# Substitutions in an antibody Fv against a bacterial DUF3127 protein

A tryptophan, flanked by a glutamate and an arginine on a β-strand, marked the modelled binding site on the target, a bacterial DUF3127 domain-containing protein. All structures and binding outcomes here were predicted by computation, not measured.

Target sequence: MEINGKIVELLPVKSGQSANGEWRKQEYILETDGQYPKKICFMAWGDKIDQFNIKQGETVEVSVDLESREYNGRWYTDVKAWKVSRDGATSESSHSYDGQDYTDQQRPNIDSLDNDVIPF

Starting Fv: VH: EVKLVESGGGLVKPGGSLKLSCAASGFTFSDNSMSWIRQTPEKRLEWVATIWASGSIMYYPDSVKGRFTISKDNARNTLYLQMSSLRSGDTALYYCTRSSKVGGQIDVWGQGTTVTVSS VL: DVLMTQTPLSLPVSLGDQASISCRSSQSLLDDYGDNLLEWYLQKPGQSPKLLIYKASNRASGVPDRFSGSGSGTDFTLKISRVEAEDLGVYYCFQRLYIPRTFGSGTKLEIK

Predicted structure:
């Protein structure tokens, strides 16, 4: 699934430590083009932050995986980037299939957690 | 006993360089993220650098980025802070600190080593 | 950068009083695991800081139960139910969610 637009804001990097080790995450605000622009918050985990190297003001196509979590009776959807494309360049995470995918040790494994957090 | 002992502080002129060391003992050094935290003469605490347990990821505030380099030698149980282009604002007591491998909170502080940047 | 605002900056008390120290962050400190990455440290005169509270409300090993932490999101409180002489010093809050990591300016707990 792809989203397209201009990067209008880079949110501060978050970092912490879980039972699986250190983790880091960065969120970005993308504004879609067209008559009624929309803002989409998407995220990159771990080494993808550096691999994607997203800058404010860039026009990008972002390939994303969607995943939702429930917290206190509300559902929250994570928009997780795995590939970023620009004019004549493509940046892909370790998520791309070639039979040798890396697990990003810096990202929390949601399947190993009983409680998810609000992504505010 | 878990112990962190800093050394390498001193008096240095603006623009100078200094390398701090922190000798660690009493724990498996390669298991922990480590940080340098400094205390200014005004008694403010400022985070200076963090290095992850593996030594592969380092973070700095903008005030020191490009001037300071944190590193760790897991074979020698030693944390380092290489400082260059020192300014009067870098004058502080520099603490070596250990983050808990479970929760990441700072559970051990050294005694600190003083860096004074003065003409 | 996340601004950490401590109040009061100085807190004169009598021994045996209850003391309360506030820390407010400019951003929510709630992480993806449901933990508030807010810590409290005490620096006694002539000593290095020592951990009191982590994840907003958990006492570190060896910390007396007269210390309690509370709060979530942006508003946090450290309480001392009965101040003892060994509790005197400077209290710092610290956020460990955002890079750069930031401390509050400190609260000096001192005798009236």
């Amino acid at each position: 699934m792809e989203i397209n637009g201009k990067i209008v804001e880079l949110l501060p990097v978050k970092s912490g430590q879980s039972a699986n080790g250190e983790w880091r995450k960065q969120e970005y605000i993308l504004e879609t083009d067209g008559q009624y622009p929309k803002k989409i918050c998407f995220m990159a985990w771990g080494d993808k932050i550096d691999q994607f190297n997203i800058k404010q003001g860039e026009t990008v196509e972002v390939s994303v995986d969607l995943e939702s979590r429930e917290y206190n009776g509300r559902w929250y959807t994570d928009v997780k980037a795995w590939k970023v494309s620009r004019d004549g360049a493509t940046s892909e995470s370790s998520h791309s299939y070639d039979g040798q995918d890396y697990t990003d040790q810096q990202r929390p494994n949601i399947d190993s957690l009983d409680n998810d957090v609000i992504p505010f | 006993e878990v112990k962190l002992v800093e050394s390498g502080g001193g008096l240095v002129k603006p623009g100078g360089s200094l390398k701090l060391s922190c000798a660690a003992s009493g724990f498996t050094f390669s298991d922990n993220s480590m940080s340098w935290i400094r205390q200014t003469p005004e008694k403010r605490l400022e985070w200076v650098a963090t290095i992850w347990a593996s030594g592969s990821i380092m973070y700095y505030p903008d005030s020191v980025k490009g001037r300071f380099t944190i590193s760790k030698d897991n074979a020698r149980n030693t944390l380092y802070l290489q400082m260059s282009s020192l300014r009067s604002g870098d004058t502080a007591l520099y603490y070596c600190t250990r983050s808990s491998k479970v929760g990441g909170q700072i559970d051990v502080w050294g005694q600190g080593t003083t860096v004074t940047v003065s003409s | 950068d996340v601004l950490m605002t401590q109040t009061p900056l100085s807190l004169p008390v009598s021994l045996g009083d209850q003391a309360s120290i506030s820390c407010r962050s400019s951003q929510s400190l709630l992480d993806d695991y449901g933990d508030n990455l807010l810590e409290w440290y005490l620096q006694k005169p002539g000593q290095s800081p020592k951990l009191l509270i982590y994840k907003a409300s958990n006492r570190a090993s060896g910390v007396p139960d007269r210390f309690s932490g509370s709060g979530s999101g942006t508003d946090f409180t450290l309480k001392i139910s009965r101040v003892e002489a060994e509790d005197l010093g400077v209290y710092y809050c610290f956020q460990r969610l955002y890079i750069p990591r930031t401390f509050g300016s400190g609260t000096k707990l001192e005798i009236k």

Binder residues are labelled VH or VL and numbered sequentially along each chain; residues without a chain label belong to the target. Each step was made on, and compared with, the best design so far, called the template.

## Step 1: VH A53S and VH I57V

In CDR-H2, the backbone of VH A53 hydrogen-bonded to E22, while VH I57 grazed R24 and D47. When modelled, the pair appeared to enhance binding and became the template.

VH S53 kept the backbone bond and added a second hydrogen bond to E22, and VH V57 rested against R24. A small hydroxyl suits a carboxylate, and the shorter valine may have fitted better beside the arginine; either could explain the gain.

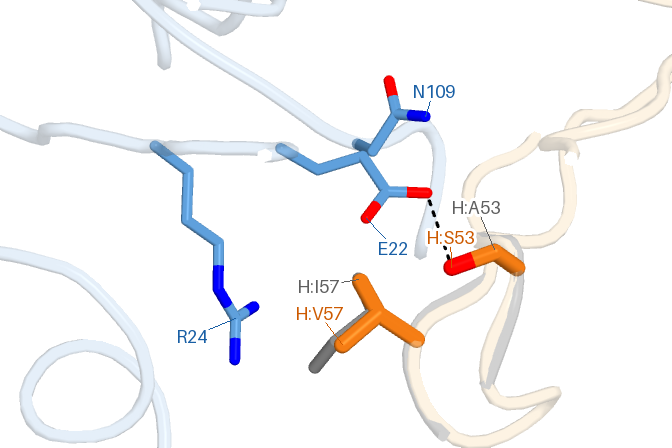
VH I57V and VH A53S near E22 and R24, with old side chains gray, new ones orange and target residues blue. In every panel, a dashed line is a polar contact in that particular model; the text goes by what most predictions agree on, which may be fewer bonds.

## Step 2: VL L30V and VL Y33K

In CDR-L1, VL L30 lay against V117, and VL Y33 against S18 and W23. With these substitutions, the Fv was predicted to bind worse, and the template stayed.

The pose shifted. VL V30 had no lasting contact, while VL K33 made a backbone hydrogen bond to Y71 and leaned on F120. These new contacts may not have repaid the lost packing.

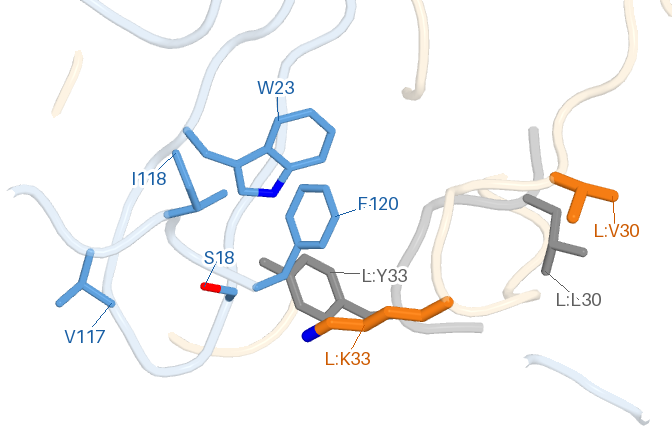
VL Y33K and VL L30V with S18, W23, V117 and F120.

## Step 3: VH V102T and VL Y33K

VH V102, in CDR-H3, had no persistent contact; VL Y33 touched S18 and W23. The variant behaved in the model as a compromised binder and was dropped.

The Fv shifted, and VH V57 lost its packing against R24. VH T102 only brushed Q17, as VL K33 did S18, Y71 and F120. Removing the aromatic ring may have unsettled this template's pose.

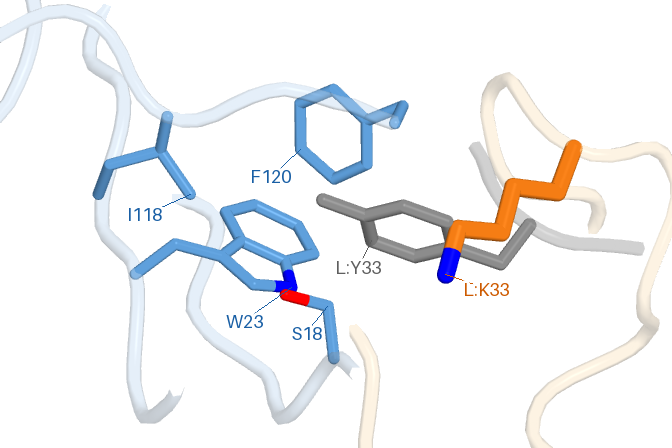
VL Y33K with S18, W23 and F120.

## Step 4: VH S33E and VL L97M

VH S33, in CDR-H1, hydrogen-bonded to E22. VL L97, in CDR-L3, packed against K14 and paired backbones with S15. The variant's predicted grip loosened greatly, and it was discarded.

No reliable pose emerged. Glutamate would plausibly repel E22, although the methionine could also have contributed.

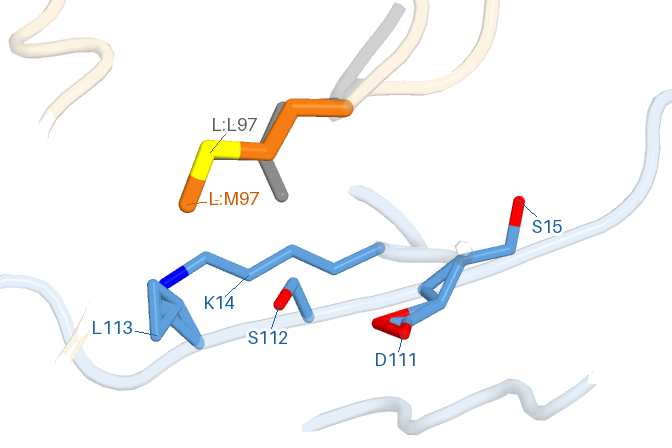
VL L97M overlaid on the template's pose, near K14 and S15.

## Step 5: VH W52F and VL Y33K

VH W52, in CDR-H2, covered E22, W23 and R24, while VL Y33 met S18 and W23. Computationally, the variant bound more favorably than the template and replaced it.

In a shifted pose, VH F52 still packed against E22 and R24, and VL K33 had no regular partner. Since the same lysine had accompanied two losses, the smaller VH ring may have allowed a fit that no longer needed the tyrosine.

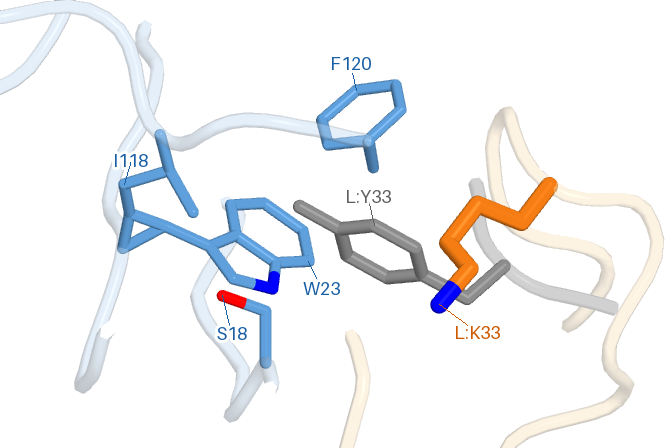
VL Y33K with S18, W23, I118 and F120.

## Step 6: VL L30V and VL Y98E

VL L30 now lacked a stable contact, whereas VL Y98, in CDR-L3, lay across P12 and K14. The modelled substitutions appeared to impair binding and were not kept.

VL V30 grazed P119, and VL E98 still met P12 and K14 but formed no salt bridge. A broad ring probably suited the proline and the lysine's carbon chain better than a carboxylate did, though this substitution was not tested alone.

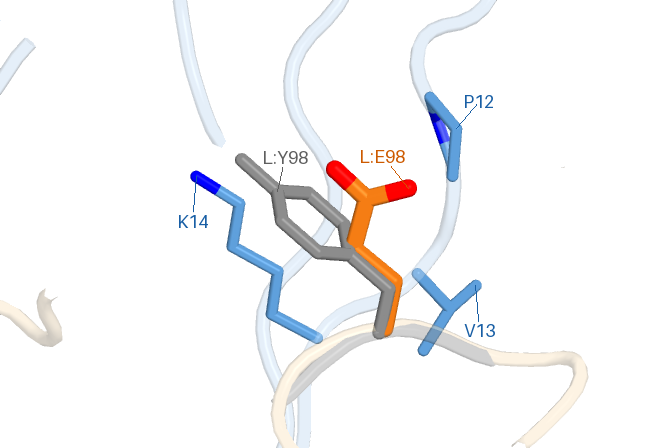
VL Y98E beside P12, V13 and K14.

## Step 7: VH V102T and VL L30V

VH V102 lightly touched Q17, and VL L30 had no consistent partner. With both substituted, the Fv was expected to bind about equally well, so the template stood.

The contacts were unchanged, suggesting that these peripheral positions tolerated side chains of similar size.

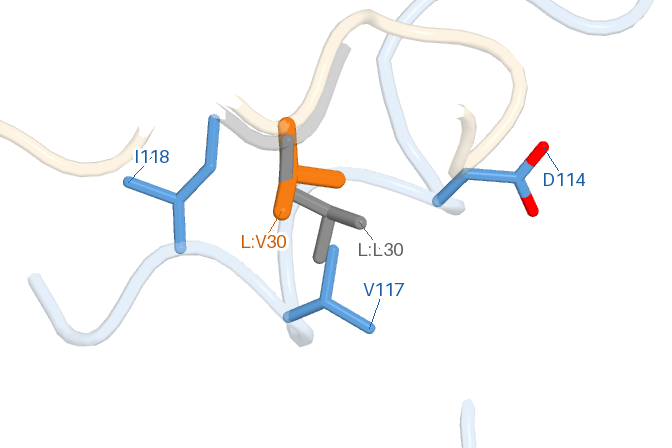
VL L30V with D114, V117 and I118.

## Step 8: VH G103D and VL L30V

VH G103, in CDR-H3, skimmed Q17, while VL L30 remained unengaged. The variant behaved computationally as an equivalent binder and was not adopted.

VH D103 likewise skimmed Q17, and VL V30 found no firm contact. There was apparently room for aspartate, but no partner for its charge.

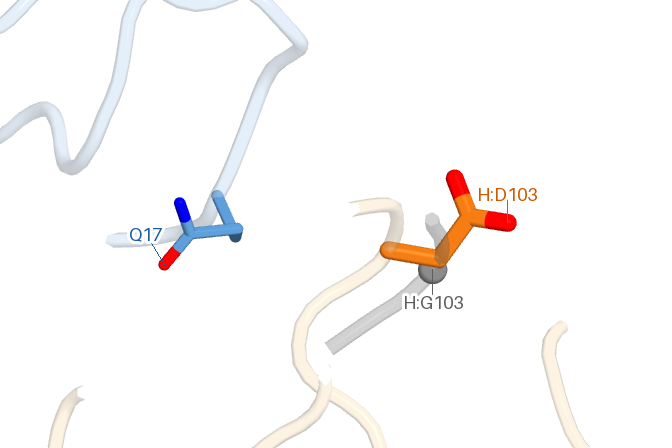
VH G103D beside Q17.

## Step 9: VH S53P and VL R96P

VH S53 made two hydrogen bonds to E22; VL R96, in CDR-L3, brushed S15 and G16. The computed grip loosened sharply, and the template was retained.

The variant could not be placed with confidence. Proline lacks both a hydroxyl and a backbone NH, so it probably broke the bonds to E22, and either proline could have distorted its loop.

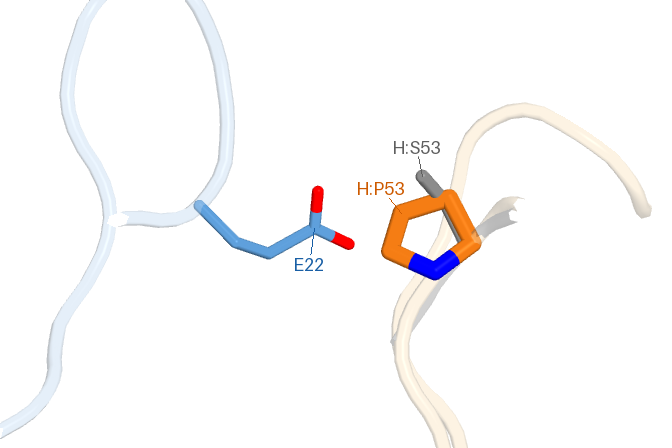
VH S53P overlaid on the template's pose, beside E22.

## Step 10: VH F52Y and VH V57K

VH F52 packed against E22 and R24, and VH V57 against R24. Computationally, this variant bound far less favorably and was set aside.

The pose was too uncertain to assign contacts. The lysine may have repelled R24, or the added hydroxyl may have fitted poorly against the strand.

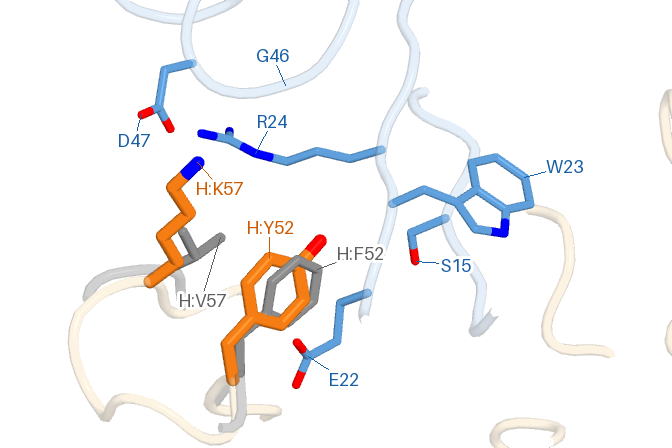
VH F52Y and VH V57K overlaid on the template's pose, near E22, W23 and R24.

## Step 11: VH G103D and VL K33D

VH G103 grazed Q17, and VL K33 had no settled contact. When modelled, the pair appeared to leave binding essentially unaffected, and the template remained.

VH D103 just reached Q17, as VL D33 did D116 and I118. Tolerance of a charge reversal suggested that VL position 33 now contributed little.

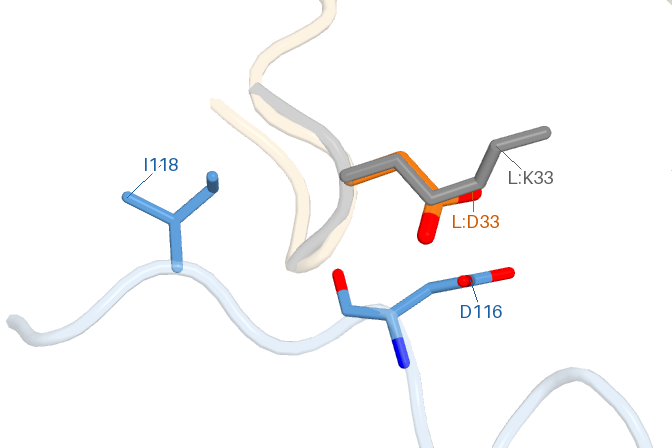
VL K33D near D116 and I118.

## Step 12: VH V57Y and VL R101N

VH V57 rested on R24, and VL R101, in CDR-L3, hydrogen-bonded to S15. With these substitutions, the Fv was predicted to bind far worse, so neither was kept.

VH Y57 packed against and hydrogen-bonded to R24, and VL I99 gained contact with S15. However, VL N101 disengaged, VH F52 lost its packing against R24, and VH Y59 lost both its R24 bond and its V13 packing. The bulky tyrosine may have displaced its neighbours, while asparagine was probably too short to reach S15.

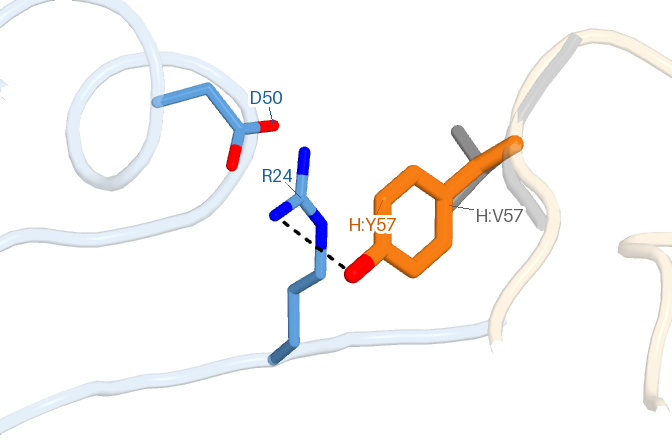
VH V57Y near R24 and D50.

## Step 13: VL L30V and VL R96D

VL L30 had no sustained contact, and VL R96 only brushed S15 and G16. The variant behaved in the model as an improved binder and became the template.

VL V30 stayed unengaged and VL D96 grazed S15, but VL R101 gained a hydrogen bond to the S15 backbone. The aspartate may have helped position that arginine, although neither substitution was tested alone.

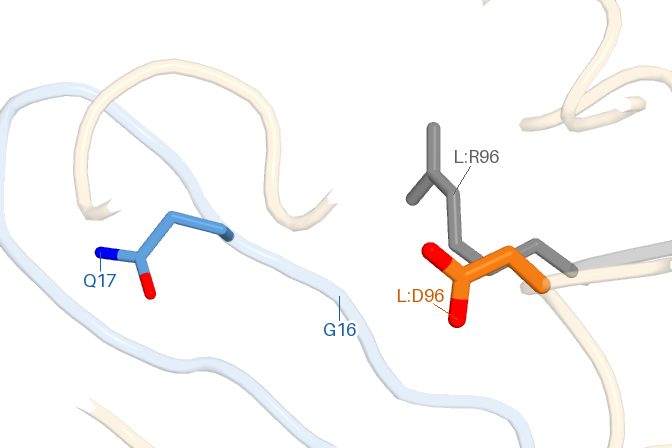
VL R96D near G16 and Q17.

## Step 14: VH F52Y and VL I99V

VH F52 lay against E22 and R24. VL I99, in CDR-L3, packed against V13 and paired backbones with it. The predicted grip loosened greatly, and the variant was rejected.

Both positions kept their contacts, and VH Y52 even added a hydrogen bond to the W23 backbone, so the contacts did not explain the loss. Both variants carrying this tyrosine fared much worse, perhaps because burying its hydroxyl was costly, but each had a second substitution.

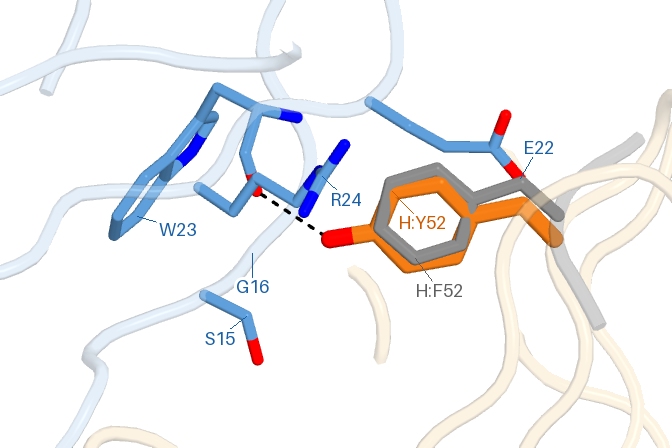
VH F52Y with E22, W23 and R24.

## The best design

Final Fv: VH: EVKLVESGGGLVKPGGSLKLSCAASGFTFSDNSMSWIRQTPEKRLEWVATIFSSGSVMYYPDSVKGRFTISKDNARNTLYLQMSSLRSGDTALYYCTRSSKVGGQIDVWGQGTTVTVSS VL: DVLMTQTPLSLPVSLGDQASISCRSSQSLVDDKGDNLLEWYLQKPGQSPKLLIYKASNRASGVPDRFSGSGSGTDFTLKISRVEAEDLGVYYCFQDLYIPRTFGSGTKLEIK

The template from step 13 carried VH W52F, VH A53S, VH I57V, VL L30V, VL Y33K and VL R96D. It was predicted to bind far better than the starting Fv, through a confidently modelled interface.

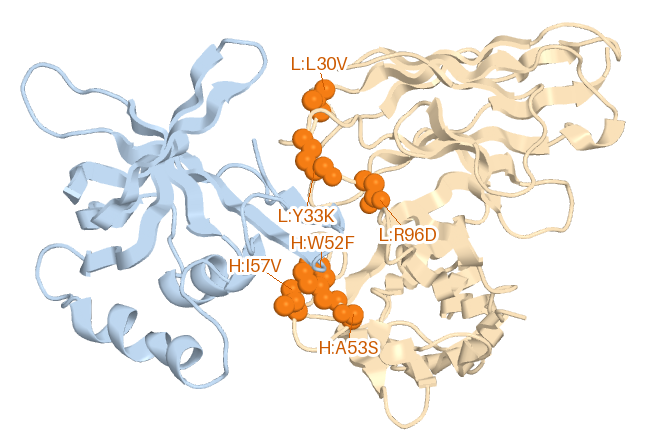
The final complex, with the target pale blue, the Fv pale orange and substituted side chains as orange spheres.

## What the predictions favored

Around E22 and R24, the predictions favored small hydrogen-bond donors at VH S33 and VH S53, nonpolar packing from VH F52 and VH V57, and a ring at VH Y59 that both packed and hydrogen-bonded.

Along P12 to S15, they favored hydrophobic side chains and backbone pairing at VL L97 and VL I99, an aromatic VL Y98, and the long donor VL R101, with aspartate nearby at VL position 96. A salt bridge from VL D32 to K25 and a backbone bond from VH K101 to Q17 completed the interface.

Judging from paired substitutions, the predictions disfavored like charges facing E22 or R24, prolines in the contact loops, tyrosine at VH positions 52 or 57, glutamate at VL position 98, and shortening VL R101. Replacing VL Y33 with lysine fared well only alongside VH W52F.